# Nanobody mutations against a DUF4926 protein

A strand-borne tyrosine stood out at this site, met by aliphatic side chains from the nanobody's CDR3. It belonged to the target, a DUF4926 domain-containing protein from Eubacteriales. All structures and binding outcomes here were computed, and none was measured.

Target sequence: MYYKQVMLYAVRTPCGEDVIEGEFVGVRTKSGNEYYGILYDVGSEELKVVVVTDSDKEVSIKYSDIESLSPESKDF

Starting nanobody: QVQLQESGGGLVQAGGSLRLSCAASGSDLRLIYLGWYRQAPGKLRELVAAINTNGNIKYADSVKGRFTISRDNAKNTVYLQMNSLKAEDTAVYYCNAIKRDDSGADVYWGQGTQVTVSS

Predicted structure:
């Protein structure tokens, strides 16, 4: 049996919740958009989401534009 | 780099079944997400089923109870078992993956496989 270290990337919300890349999330932006999809590519000033439905497959969202971000527990 | 190859699509009568496969290939495959999207003519691409790095599985409401996603990590392959197929399931089905490496995470899409459900 073989174990190995991996790095997990997460964004910490203002409420202290850690949301890990690959999790399903809902994001509401201060600019008035809502996104539902898969969190990925968490960076220092922005993160990306693969959107569940949209003409745009992926979006980048700056932290300064996030009104709320939370894990989504229900099915689509 | 990741290449995704879908297979298993085709023509099937309503009430029938199909099993889609998506084989991932490439170096250093660390896939934190695998899923299936579909797109019907004149509609937006939508998520059908997904499995993430934690093993959590989600389904679109329209397929829940009829479709089952599964993953074989040894083969880097994801499957979609589609039962009780309906005309509204007719679409091109795309495999989708997210790979994480030290410099970032990137999204990959397959070329798609057509599923056509006849009445």

Numbering ran sequentially along each chain, and residues are the nanobody's unless marked as the target's. Each variant was built on and compared with the reference, the best design so far, initially the starting nanobody.

## G104→F + V107→R

With G104→F + V107→R in CDR3, predicted binding was essentially unchanged. R107 kept valine's contacts with target Y40 and V50 and formed salt bridges to target D56 and E58, while F104 found no steady partner. Losses elsewhere, including I98 against target I38, may have offset the new charge pairs.

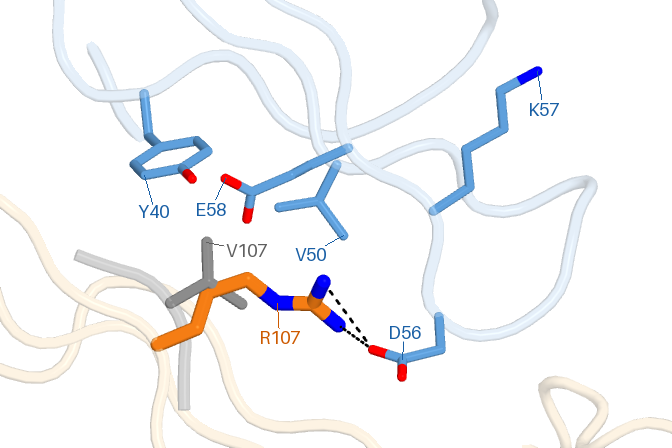
V107→R near target Y40, V50, D56 and E58, with the old side chain gray, the new one orange and target residues blue. Each close-up shows one of several predicted models, with close polar atoms joined by dashes; the text follows the consensus of the predictions, so the two can differ.

## I98→L + R100→K

I98→L + R100→K was predicted to impair binding severely. In the reference CDR3, I98 lay against target I38, Y40 and V50, while R100 met target Y9 and paired with target E21. Despite preserving hydrophobicity and charge, the variant could not be placed reliably, suggesting that exact shape mattered at one or both positions.

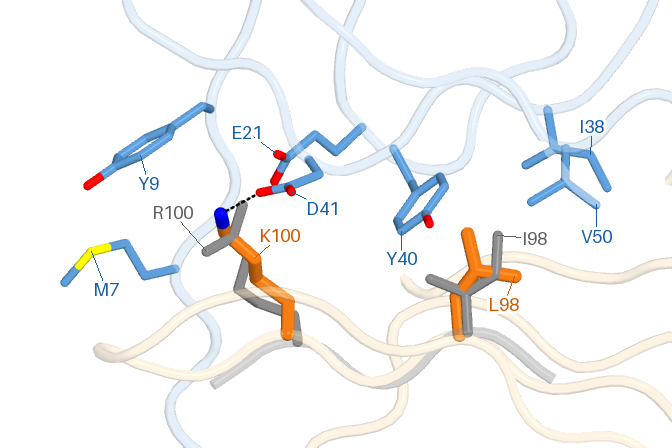
I98→L + R100→K among target Y9, E21, I38, Y40 and V50.

## R30→W + I32→R

Predicted binding was greatly reduced by R30→W + I32→R in CDR1. R30 had touched target V6 and hydrogen-bonded to the backbone of target M7, and I32 had rested against target E21. Arginine might have paired with that glutamate, but no trustworthy pose emerged to show it.

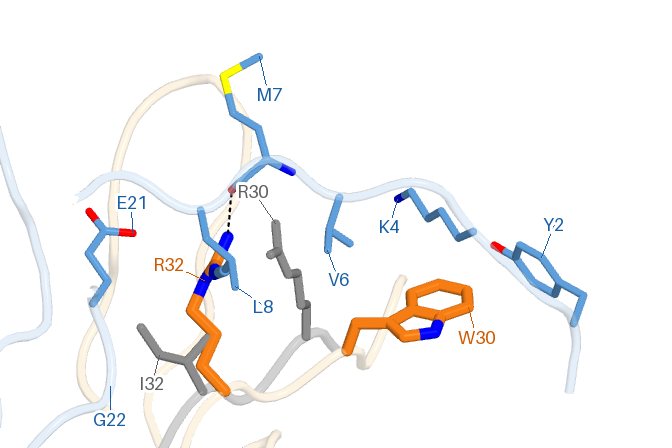
R30→W + I32→R beside target V6, M7 and E21.

## A50→S + T53→S

The predicted effect of A50→S + T53→S in CDR2 was negative. A50 had sat against target F24, which S50 only grazed, and R30 lost its hydrogen bond to target M7. Neither residue at 53 made steady contact. A hydroxyl may have suited the aromatic ring poorly, although the mutations were not separated.

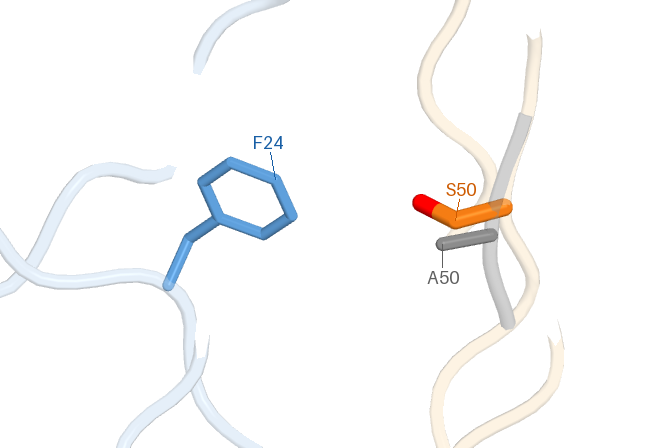
A50→S next to target F24.

## I98→Y + G104→M

I98→Y + G104→M was predicted to diminish binding sharply, and the pose became uncertain. Tyrosine may have been too bulky for isoleucine's place against target I38, Y40 and V50. Alternatively, CDR3 may have missed the flexibility of G104, which had only skimmed target D41.

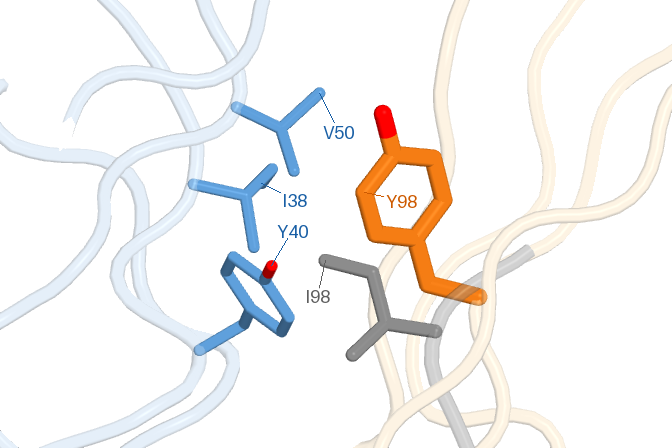
I98→Y with target I38, Y40 and V50.

## I98→M + D102→Y

I98→M + D102→Y reduced predicted binding. Flexible methionine replaced a branched side chain on the hydrophobic patch around target Y40, and tyrosine replaced an aspartate that had scarcely reached target Y9. Without a dependable pose, the cause remained open.

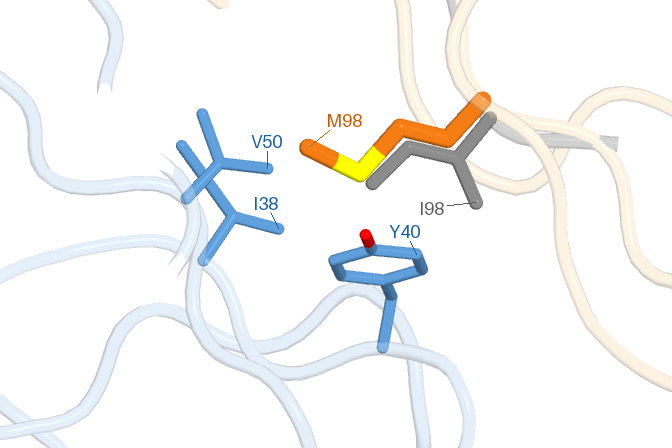
I98→M beside target I38, Y40 and V50.

## I32→L + R100→Y

For I32→L + R100→Y, the predicted effect was strongly negative. Both original residues had contacted target E21, and tyrosine could not reproduce the salt bridge from R100. That loss was a plausible cause, but the modelled complex was too uncertain to confirm it.

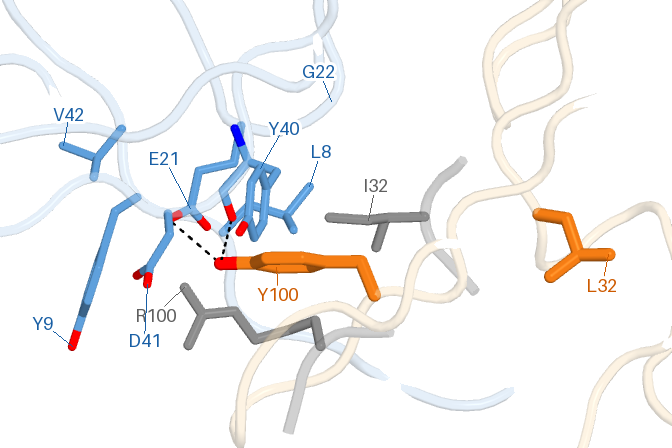
I32→L + R100→Y around target L8, Y9 and E21.

## N52→L + V107→I

N52→L + V107→I was predicted to boost binding greatly and became the reference. In CDR2, position 52 traded a hydrogen bond to the backbone of target G22 for contact with target F24. I107 stayed on target Y40 and V50 but left target E58, and framework R45 gained hydrogen bonds to target S55. Both mutations added hydrocarbon beside aromatic rings, probably burying them better.

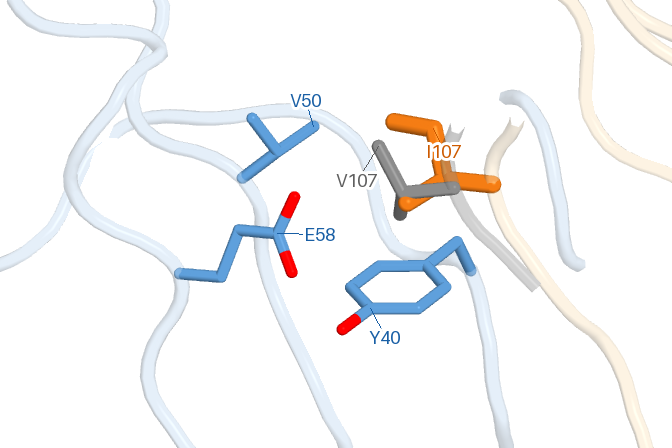
V107→I near target Y40, V50 and E58.

## I32→Y + I98→L

Predicted binding fell steeply with I32→Y + I98→L. I32 had contacted target E21 and I98 target Y40, but their replacements could not be located with confidence. Leucine at 98 had now appeared in two large losses, though never alone.

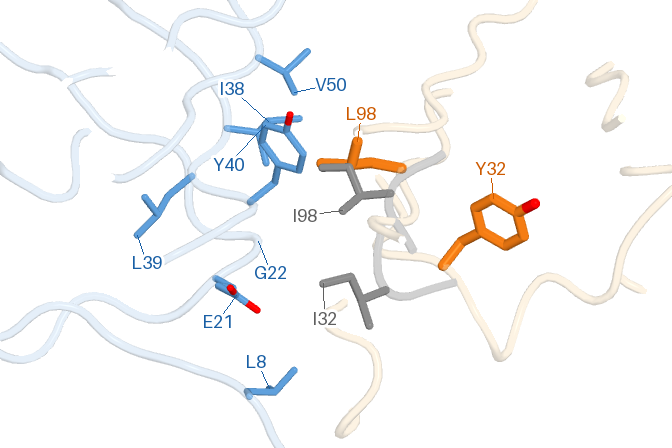
I32→Y + I98→L among target E21, G22, I38 and Y40.

## A105→N + I107→V

A105→N + I107→V was predicted to impair binding substantially. In CDR3, N105 kept alanine's contacts with target D41 and added hydrogen bonds to target E21 and the backbone of target Y40. V107 still met target Y40 and V50, but R45 lost a backbone bond to target S55. The new bonds perhaps failed to repay the cost of desolvating an amide and shrinking residue 107.

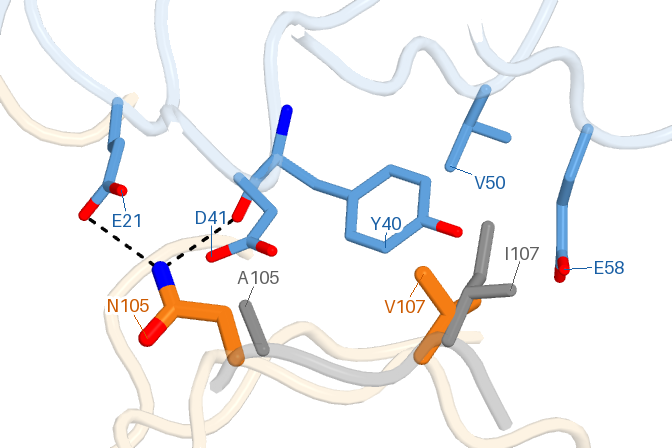
A105→N + I107→V with target E21, Y40, D41 and V50.

## Y33→R + G104→R

Y33→R + G104→R had a large negative predicted effect. In CDR1, Y33 had covered target G22 and I38, a largely nonpolar surface that probably suited a ring better than a charge. Whether R104 could reach nearby target D41 was unclear, as no reliable pose was found.

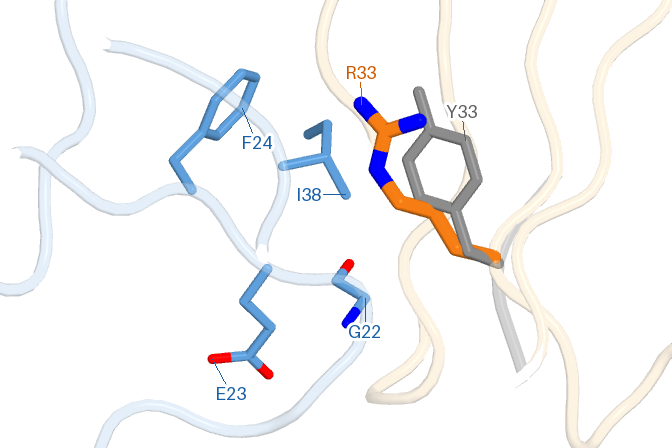
Y33→R near target G22, F24 and I38, with the variant laid onto the earlier design's pose.

## T53→A + N54→S

T53→A + N54→S was predicted to improve binding, and both mutations were carried forward. A53 gave up threonine's contacts with target L8 and E21, kept the backbone pairing with target G22 and added a backbone hydrogen bond to target E23. S54 preserved asparagine's hydrogen bonds to that glutamate. Smaller side chains may have let CDR2 settle along the strand.

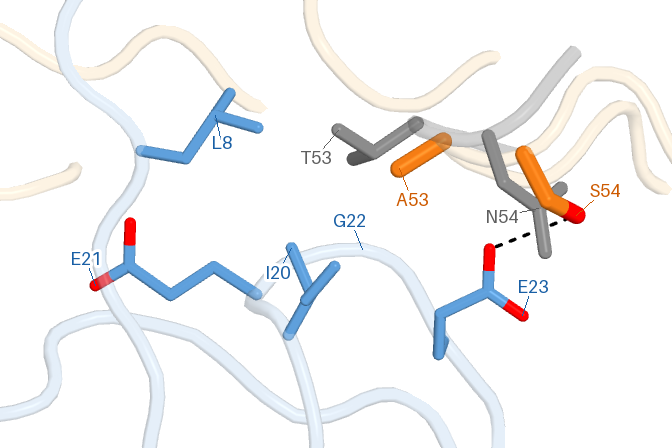
T53→A + N54→S beside target L8, E21, G22 and E23.

## L52→N + D102→V

With L52→N + D102→V, predicted binding was much reduced. Residue 52 left target E23 and F24 and resumed its hydrogen bond to target G22. Residue 102 merely brushed target Y9 before and after, so losing leucine's packing seemed the likelier cause.

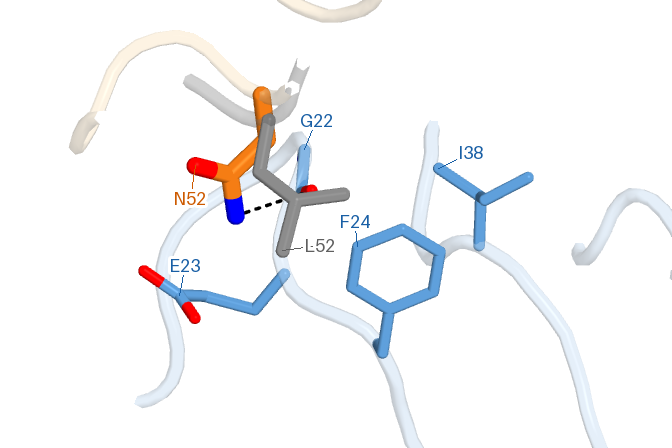
L52→N near target G22, E23 and F24.

## I32→V + L52→Y

I32→V + L52→Y was predicted to diminish binding markedly. V32 retained only a glancing contact with target E21, and Y52 lost target F24. The pose shifted, moving framework Y37 from target V52 to target F24 and I38. Tyrosine may have been too large for leucine's space.

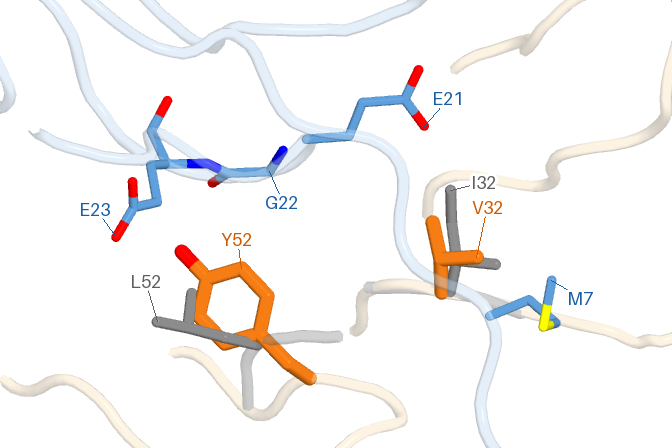
I32→V + L52→Y near target M7, E21, G22 and E23, with the old binder laid onto the new pose.

## R30→V + L34→E

The predicted effect of R30→V + L34→E in CDR1 was positive, making this variant the reference. V30 touched target V6, as arginine had, and residue 34 had no steady target contact in either form. Elsewhere, I32 gained target L8, L44 target T53 and R100 target M7. A compact hydrophobe may have suited this nonpolar loop, but neither mutation was tested alone.

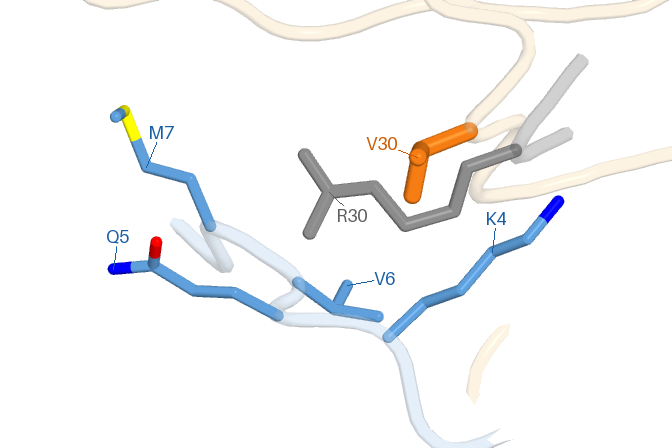
R30→V beside target K4, Q5, V6 and M7.

## R100→N + I107→W

R100→N + I107→W was predicted to impair binding heavily and left no credible pose. R100 had engaged target M7, Y9, E21 and the backbone of target V42, a span that short, neutral asparagine was unlikely to cover. Tryptophan may also have crowded target Y40 and V50.

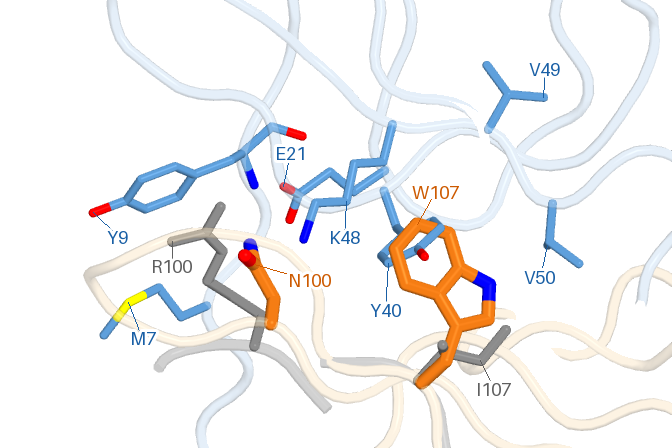
R100→N + I107→W near target Y9, E21, Y40 and V50, with the variant laid onto the earlier design's pose.

## D102→S + S103→Y

D102→S + S103→Y left predicted binding about the same and was not adopted. Serine touched target M7 as aspartate had, and residue 103 found no lasting partner either way. This stretch of CDR3 appeared tolerant.

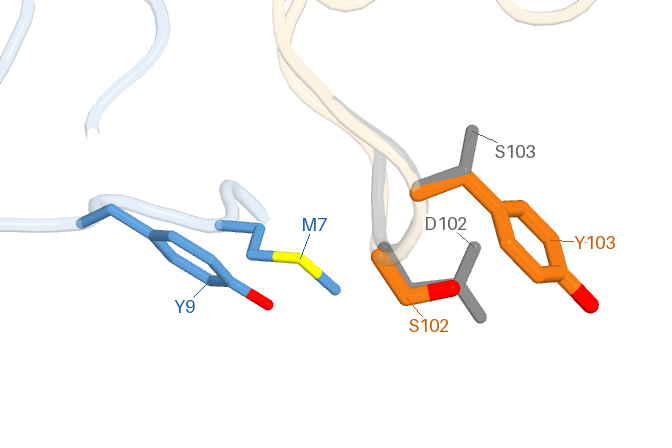
D102→S + S103→Y with target M7 and Y9.

## L52→N + I98→Q

Predicted binding was sharply reduced by L52→N + I98→Q. N52 again exchanged target E23 and F24 for target G22, while Q98 remained against target Y40. Framework L47 lost target F24 and its backbone bond to target V52. Both mutations put amides where hydrocarbon had met aromatic rings, a probable cost.

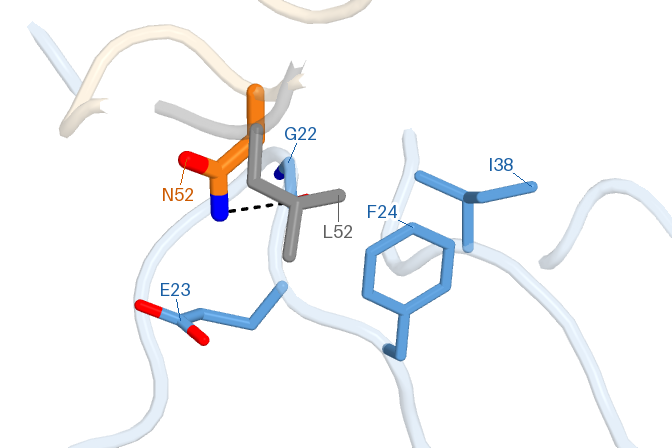
L52→N among target G22, E23, F24 and I38.

## I98→S + I107→L

I98→S + I107→L was predicted to diminish binding. Both positions still contacted target Y40, and L107 kept target V50, so their partners did not explain the result. R100 lost its contacts with target M7 and V42, hinting at a subtle rearrangement of CDR3.

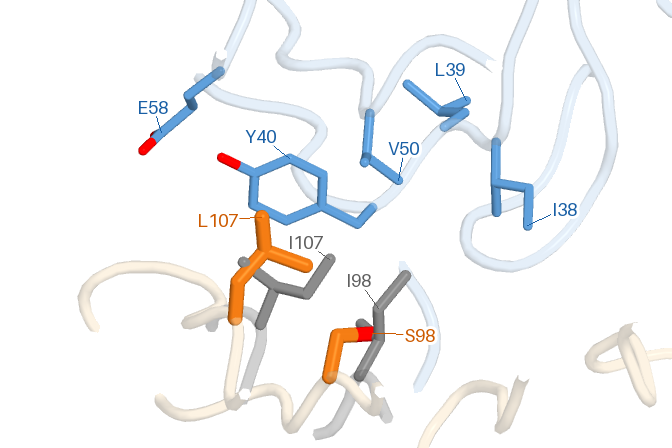
I98→S + I107→L beside target I38, Y40 and V50.

## Final design

The best design carried R30→V + L34→E + N52→L + T53→A + N54→S + V107→I. Its predicted binding was greatly improved over the start, and its interface was modelled with confidence.

Final sequence: QVQLQESGGGLVQAGGSLRLSCAASGSDLVLIYEGWYRQAPGKLRELVAAILASGNIKYADSVKGRFTISRDNAKNTVYLQMNSLKAEDTAVYYCNAIKRDDSGADIYWGQGTQVTVSS

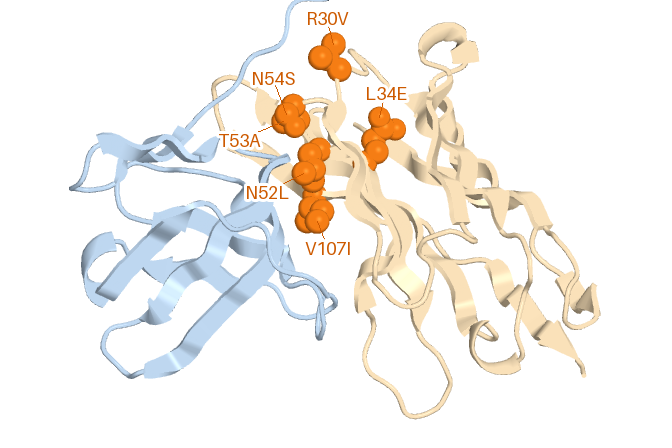
The whole final complex, with the target pale blue, the binder pale orange and side chains that differ from the start as orange spheres.

## What the predictions favored

The predictions favored medium-sized aliphatic side chains over the target's strands: L52 on target F24, I98 on target Y40, and I107 on target Y40 and V50. Around them, they favored I32 against target L8 and E21, aromatic Y33 on target I38, and long, cationic R100 paired with target E21. Small residues at 53 and 54 suited hydrogen bonding along target G22 and E23, and V30, introduced with E34, met target V6. Framework R45, L47 and D61 added backbone bonds to target S55, V52 and F76, respectively.

Because mutations came in pairs, these preferences remained inferences. The predictions argued against asparagine or tyrosine at 52, tryptophan at 107, and the tested replacements of I32, Y33, I98 and R100. They also gave no reason to trade close nonpolar packing for extra hydrogen bonds or salt bridges.